# Reading a Basic, Greasy Binding Site One Mutation at a Time

The target is a phage-related protein from Bacteria, and the sequence used may be only one domain of it. Its binding site poses a mixed chemical problem. One part is a loop rich in phenylalanine, proline, isoleucine and leucine, which calls for nonpolar contacts. Beside it lie strands studded with arginine and lysine, which call for negative charge and hydrogen bonds. A binder has to satisfy both at once.

The binder is an 83-residue helical miniprotein. Structures and outcomes alike were computed: each variant was judged from a predicted model of the complex and how well its interface rated, and nothing was measured.

Target sequence: MKRLPARFFRSANNVEPVKEWLKTLDREDCRIIGSDIKDVEFSFPIGLPLCRALSGYKDLWEIRSKITGGKIARVIFYISNGEMILLHGFIKKSQKTPKKEIDLAVKRQKEHQKYD

Starting binder sequence: MKVIKLTDEEEEKMTDKLYSSEHSRVARALMKAMHLYASGEKDREEILKEAIAGLDEEEQKFFLNLFDFQVEYSDEIEKALEQ

Predicted structure:
Amino acid sequence: MKRLPARFFRSANNVEPVKEWLKTLDREDCRIIGSDIKDVEFSFPIGLPLCRALSGYKDLWEIRSKITGGKIARVIFYISNGEMILLHGFIKKSQKTPKKEIDLAVKRQKEHQKYD
Amino acid sequence: MKVIKLTDEEEEKMTDKLYSSEHSRVARALMKAMHLYASGEKDREEILKEAIAGLDEEEQKFFLNLFDFQVEYSDEIEKALEQ
């Protein structure tokens, strides 16, 4: 049924950063992002506006959700063993994802690959 | 792998455009169409017919160009992931 089941990345300290980030958001924003993640799970590969591959990064992808207040939330994930591993979530005002955010996702991707 | 040939900047601008209020109907139609395409339950022509219902002439033109790109993108990604 799901084409690409989602899993939260879990750190060595048993923290799931994307899950904790979602808890910091307004309820409606969390609902929108959760619904968009579900759409990617069932319809991957789904393209613009919802999802794209990040060029120059091995197996990194970004989900883009239009949330309240005219903001766009971004969730970076990678694909591992047929699953969407949710690495990092953030809200940005600019059109381009800052390298800082991509670097954090890459760090978590490498951490996940070590344990699986 | 044959991928959609938009630059990163073009993809960001297209995302903003599709999320604008002006193009919300096109964005919804496109996401529904790609969901149906992924399901495999309907052929491309049936999907197009259903998706453009309710869109005006300019919206249909915009939708059709994007849908063709998105289908190619989807097919190329699936091929790449089969490895």

In the starting model, the binder's first helix faced both surfaces. Glu11 and Glu12 formed salt bridges with target arginines, while Met14 and Leu18 lay against target Leu48. Helix 2 covered the loop around target Pro49 and reached target Arg3. Helix 4 covered target Phe44 to Leu48. This was the first working design, and each variant below was compared with the best design so far.

## Tyr19→Arg + Leu30→Gln

Variant Tyr19→Arg + Leu30→Gln behaved as a badly compromised binder in the predictions. Tyr19, on helix 1, had rested against target Pro49, Arg64 and Lys66. Its side chain hydrogen-bonded to the backbone of Arg64, and its own backbone bonded to Lys66. Leu30, on helix 2, only grazed target Leu48. Neither new side chain could be placed reliably. Arg19 probably brought positive charge toward a surface that was already positive. The working design was unchanged.

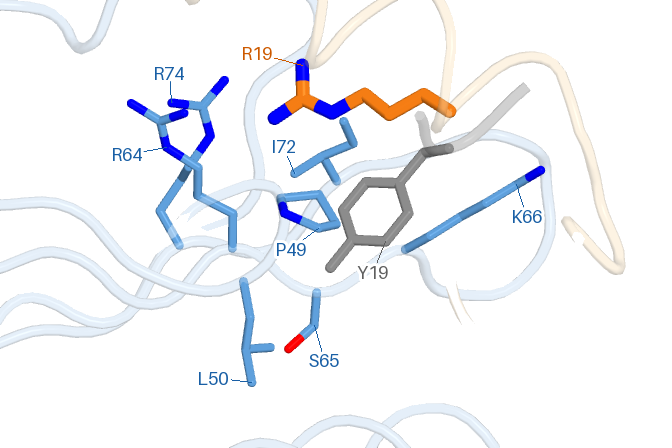
Tyr19→Arg laid onto the earlier design's pose, with the old side chain gray, the new one orange and target residues including Pro49, Arg64 and Lys66 blue. Only one of the repeated predictions is pictured each time, with dashes for its possible hydrogen bonds; the text counts only contacts that most of the models share.

## Leu6→Met + Glu12→Ser

The Leu6→Met + Glu12→Ser variant was a drop: it was predicted to bind the target worse. Leu6, in the loop before helix 1, made only marginal contact with target Leu48. Glu12 did much more, forming salt bridges with target Arg52, Arg64 and Arg74, although it also sat near the like-charged Glu62. Serine is neutral, so the likely cost was the loss of those charge pairs. Its modelled position was uncertain, and the starting design stayed in place.

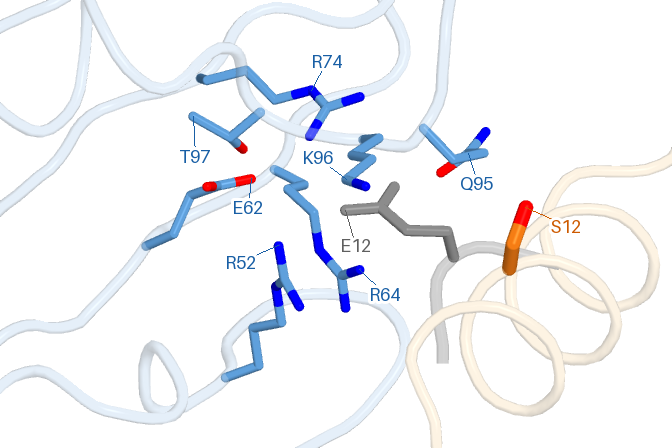
Glu12→Ser beside target Arg52, Glu62, Arg64 and Arg74.

## Leu6→Ala + His35→Asn

In our computational screen, Leu6→Ala + His35→Asn was predicted to weaken binding by a large margin. His35, on helix 2, had hydrogen-bonded to target Ser43, while Leu6 contributed little visible contact. Asparagine can also form hydrogen bonds, so polarity alone does not account for the result. No dependable placement emerged for either replacement, and the old contacts do not explain so large a loss. The working design did not change.

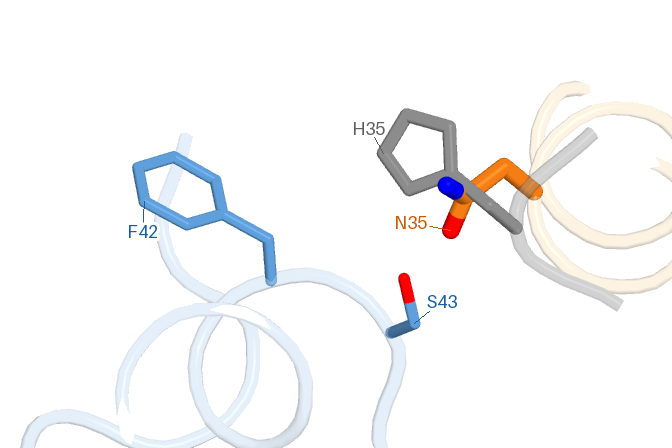
His35→Asn laid onto the earlier design's pose, near target Phe42 and Ser43.

## Leu30→Phe + Ser74→Ala

Relative to the working design, Leu30→Phe + Ser74→Ala was predicted to bind worse. Both positions were at the fringe: Leu30 lightly touched target Leu48, and Ser74, on helix 4, did the same with target Pro45. Phenylalanine is bulkier than leucine and may have fitted poorly, but the model did not settle where it went. The two mutations were not separated, so neither can be blamed, and neither was kept.

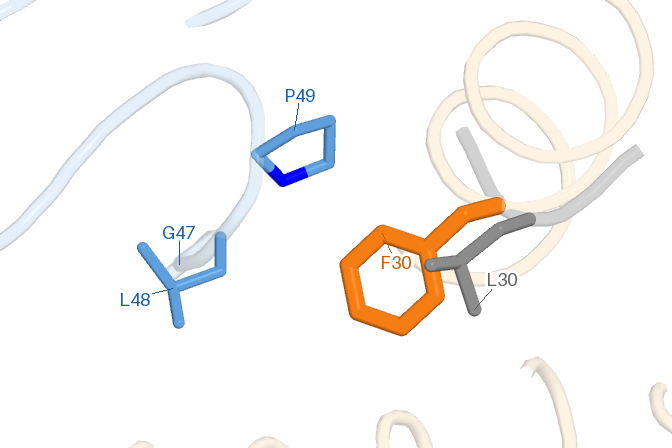
Leu30→Phe near target Gly47, Leu48 and Pro49.

## Glu12→Lys + Met31→Ile

Variant Glu12→Lys + Met31→Ile behaved as a compromised binder, according to the predictions. Glu12 was the residue paired with three target arginines, and lysine reversed its charge. Attraction probably became repulsion there. Met31, on helix 2, had lain against target Pro49 and Leu50. Isoleucine is also nonpolar, but its own effect cannot be read from this pair. Neither side chain had a trustworthy modelled position, and the working design stood.

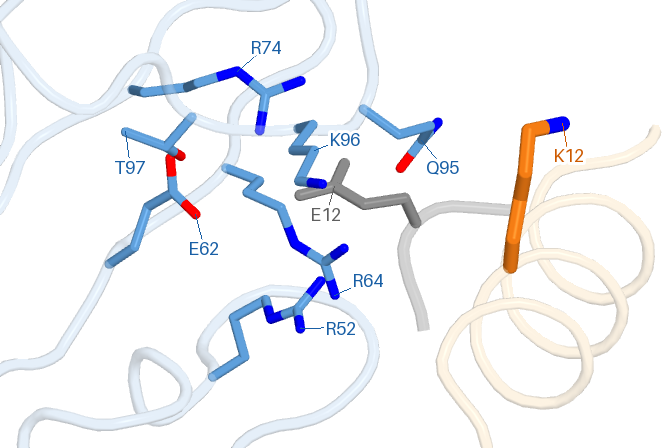
Glu12→Lys among target Arg52, Arg64 and Arg74, with Glu62 nearby.

## Glu11→Val + Glu12→Lys

The Glu11→Val + Glu12→Lys variant was another drop, predicted to bind the target worse. Glu11 had touched target Leu48 and Arg52 and formed a salt bridge with Arg52. Valine could keep some nonpolar contact but not the charge pair. With Lys12 alongside, two neighboring acids were gone from a strongly basic region, which is the likeliest reason for the loss. The predicted placements were unclear, and both glutamates were retained.

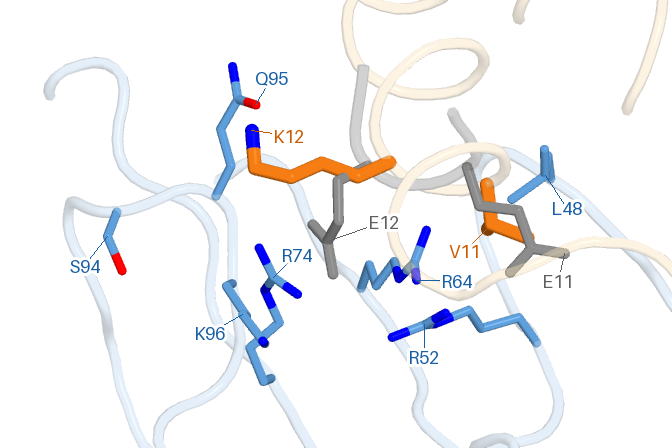
Glu11→Val and Glu12→Lys laid onto the earlier design's pose, facing target Arg52, Arg64 and Arg74.

## Met14→Leu + Met31→Glu

In our computational screen, Met14→Leu + Met31→Glu was predicted to weaken binding severely. Met14, on helix 1, had contacted target Leu48, and leucine would preserve its nonpolar character. Met31 had covered target Pro49 and Leu50, where glutamate would put a charge against nonpolar surface. That mismatch is a plausible cause, though neither mutation was tested alone and neither could be positioned with confidence. The design carried forward was still the starting one.

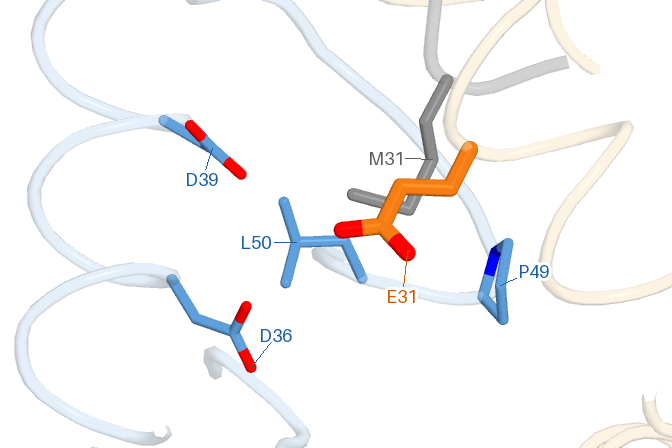
Met31→Glu near target Pro49 and Leu50.

## Ile77→Pro + Glu78→Trp

Relative to the working design, Ile77→Pro + Glu78→Trp was predicted to bind far worse. On helix 4, Ile77 had sat against target Phe44, Pro45 and Trp61. Glu78 had formed a salt bridge with target Arg3 and touched Pro45. Proline tends to disrupt helices, so it may have disturbed the whole contact surface here. The replacements had no well-defined pose, and the tryptophan's share of the damage remains unknown. Both original residues stayed.

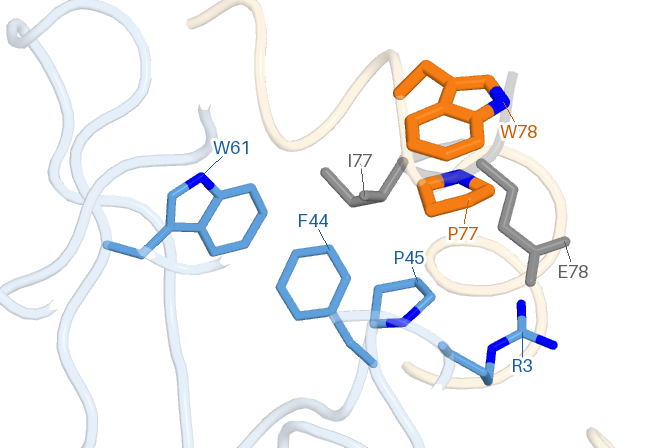
Ile77→Pro and Glu78→Trp laid onto the earlier design's pose, near target Arg3, Phe44, Pro45 and Trp61.

## Tyr19→Leu + Glu78→Asp

Variant Tyr19→Leu + Glu78→Asp behaved as a compromised binder in the predictions. Leucine kept Tyr19's nonpolar character but had neither the aromatic ring nor the hydroxyl group, so it could not restore the side-chain hydrogen bond to the backbone of target Arg64. Aspartate kept the negative charge of Glu78 on a shorter side chain. Neither residue was placed reliably. Losing the tyrosine is the more obvious cost, but the pair does not prove it. The working design held.

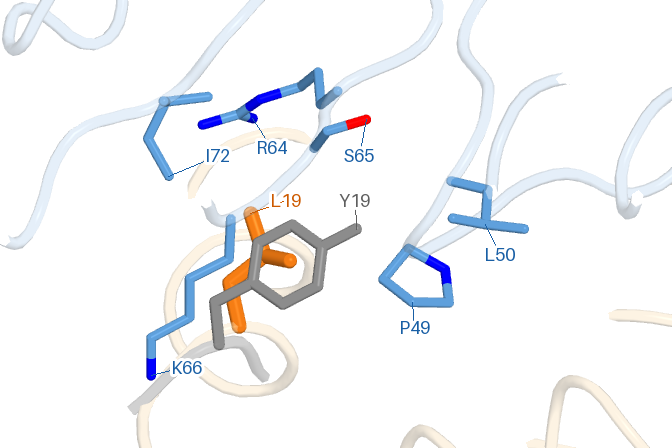
Tyr19→Leu near target Pro49, Arg64 and Lys66.

## Glu12→Thr + Leu18→Tyr

The Glu12→Thr + Leu18→Tyr variant was a drop as well, with worse binding predicted. Threonine, like serine and lysine before it, could not supply the negative charge that Glu12 had offered the target arginines. Leu18, also on helix 1, had rested against target Leu48 and Pro49, and tyrosine put a larger, partly polar group there. The lost charge is a likely contributor. The model gave no firm position for either residue, and nothing was carried forward.

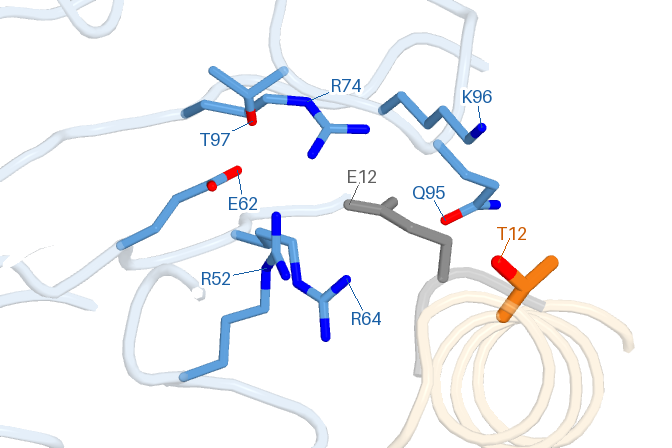
Glu12→Thr beside target Arg52, Arg64 and Arg74.

## Tyr19→Met + His35→Tyr

In our computational screen, Tyr19→Met + His35→Tyr was predicted to weaken binding. Methionine, like leucine, could offer nonpolar contact at position 19 but not the ring or hydroxyl group. At position 35, tyrosine replaced the histidine that had hydrogen-bonded to target Ser43. The loss at position 19 probably mattered, although His35→Tyr was never isolated. Both new poses were uncertain, and the working design kept its tyrosine and histidine.

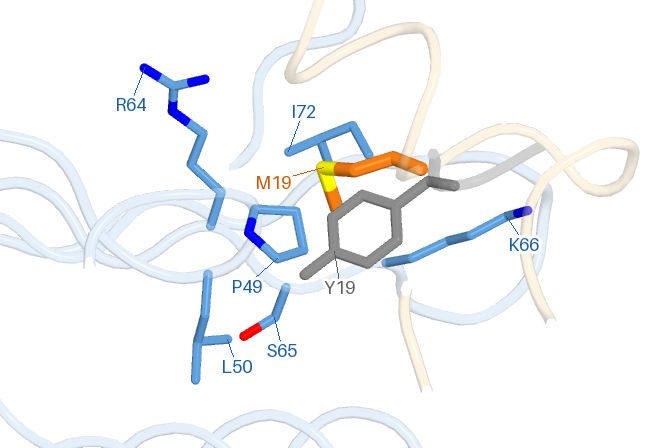
Tyr19→Met near target Pro49, Arg64 and Lys66.

## Glu11→His + Leu81→Pro

Relative to the working design, Glu11→His + Leu81→Pro was predicted to bind worse. Histidine lacks glutamate's negative charge, so the salt bridge between Glu11 and target Arg52 was probably lost. Leu81, near the end of helix 4, had touched target Phe44, and its replacement by proline may have added harm of its own. Neither side chain was confidently modelled, and the starting residues remained.

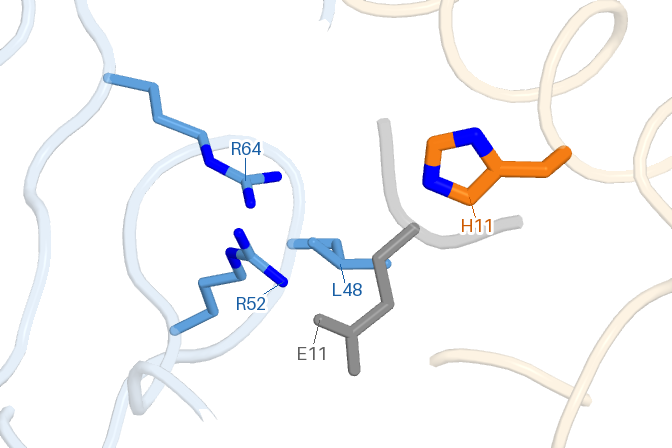
Glu11→His laid onto the earlier design's pose, near target Leu48, Arg52 and Arg64.

## Ser20→Ala + Leu30→Phe

Variant Ser20→Ala + Leu30→Phe behaved as a severely compromised binder, again by prediction. Ser20, in the loop after helix 1, had only slight contact with target Lys66, and Leu30 was similarly peripheral to Leu48. Phe30 had now appeared in two losing pairs, which hints that it was unwelcome without proving it. These sparse contacts do not explain the size of the loss. The working design was still the starting sequence.

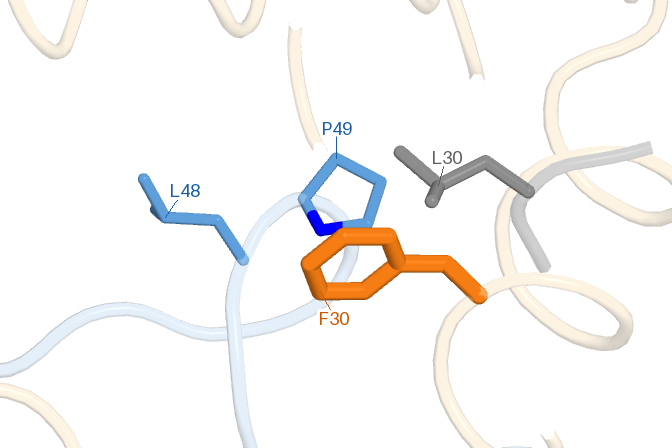
Leu30→Phe near target Leu48 and Pro49.

## Ser39→Asn + Ile77→Thr

The Ser39→Asn + Ile77→Thr variant was a keeper, predicted to bind the target far better. Ser39, on helix 2, had no steady contact. Asn39 lay against target Arg3, and its side chain hydrogen-bonded to the backbone of Phe42. Thr77 kept contact with target Phe44 and Pro45 but lost Trp61. The new polar contact may have helped, but several others disappeared, including Tyr73's hydrogen bond to the backbone of target Ala53. The contacts do not fully explain the gain. Both mutations entered the working design.

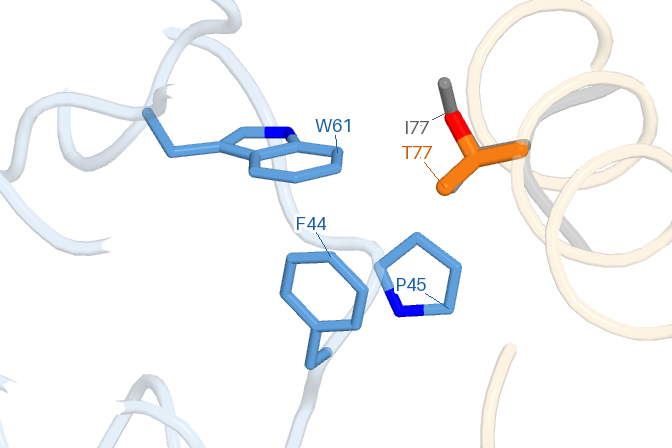
Ile77→Thr near target Phe44, Pro45 and Trp61.

## Met34→His + Thr77→Met

In our computational screen, Met34→His + Thr77→Met was predicted to weaken binding greatly. Met34, on helix 2, made light contact with target Ser43 and Ile46, and histidine was a more polar replacement. Thr77 had touched target Phe44 and Pro45. Methionine is larger and more nonpolar, yet that did not rescue the pair. Neither placement was dependable, and the contacts do not show which mutation did the harm. Asn39 and Thr77 stayed.

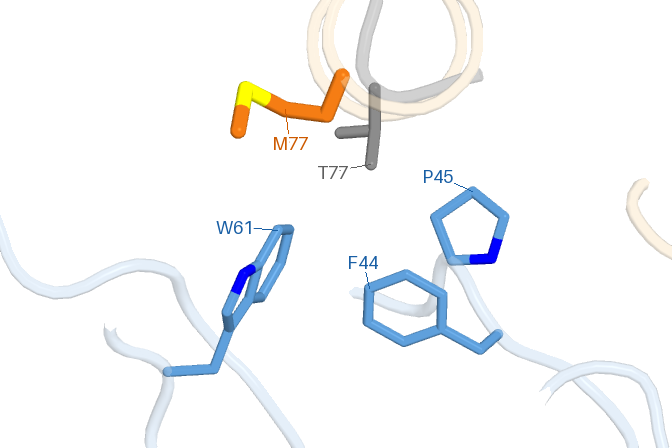
Thr77→Met near target Phe44, Pro45 and Trp61.

## Ala38→Ser + Ala80→Lys

Relative to the working design, Ala38→Ser + Ala80→Lys was predicted to bind better. Position 38, on helix 2, kept its contact with target Arg3 and the hydrogen bond from its own backbone to that residue. The serine side chain added a hydrogen bond to the backbone of target Ser43, a plausible source of the gain. Lys80, on helix 4, had no steady target contact, so its role is unclear. Glu12's salt bridge with Arg52 was lost. Both mutations were carried forward.

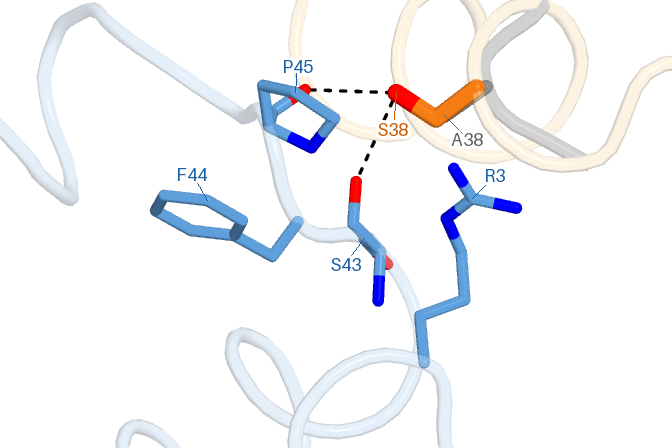
Ala38→Ser near target Arg3, Ser43, Phe44 and Pro45.

## Glu12→Asp + Glu78→Met

Variant Glu12→Asp + Glu78→Met behaved as an improved binder in the predictions. Before the change, Glu12 had paired with target Arg74 and Lys92 while sitting near Glu62. Asp12 kept the Arg74 salt bridge, and its side chain gained a hydrogen bond to the backbone of target Lys96. The unfavorable closeness to Glu62 was no longer seen, which may have helped. Met78 gave up the salt bridge with Arg3 but kept contact with Pro45. Both mutations were adopted, their separate effects unresolved.

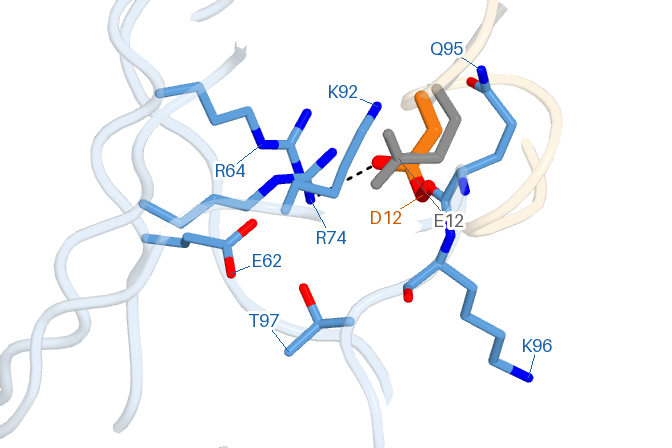
Glu12→Asp near target Glu62, Arg74, Lys92 and Lys96.

## The final design

This last variant was the overall best, predicted to bind far better than the starting design. It carried Asp12, Ser38, Asn39, Thr77, Met78 and Lys80.

Final binder sequence: MKVIKLTDEEEDKMTDKLYSSEHSRVARALMKAMHLYSNGEKDREEILKEAIAGLDEEEQKFFLNLFDFQVEYSDETMKKLEQ

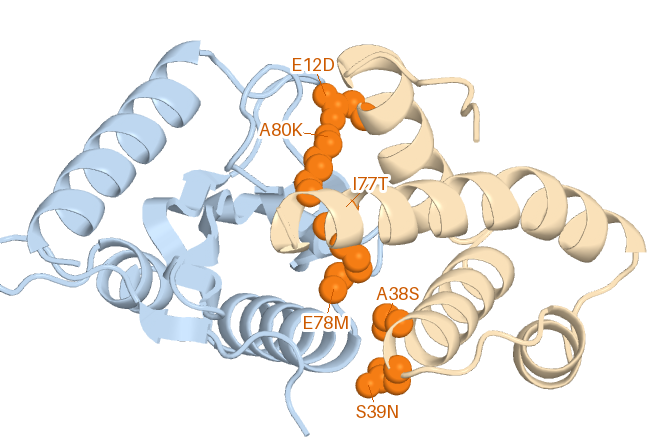
The whole final complex, with the target pale blue, the binder pale orange and the side chains that differ from the start shown as orange spheres.

## What this target wants from a binder

The predictions favor negative charge at binder positions 11 and 12, facing the target's arginines. Every neutral or positive replacement there appeared in a losing variant, whereas aspartate at 12 appeared in a winning one. Position 19 favors tyrosine, which combines an aromatic ring with a hydrogen-bonding group. Arginine, leucine and methionine all came with losses.

Nonpolar side chains at 14, 18, 31 and 34 suit the loop from target Ile46 to Leu50, and the predictions advise against placing a charge at 31. On helix 2, small polar residues at 38 and 39 can reach the target's backbone near Phe42 and Ser43, while histidine is the safest choice at 35.

Helix 4 needs to stay helical against target Phe44 and Pro45, so proline is a poor bet at 77 or 81. Threonine at 77 and methionine at 78 both appeared in improved designs, so neither greater bulk at 77 nor a charge at 78 seems essential. Because mutations were always tested in pairs, these remain preferences to test singly, not settled rules.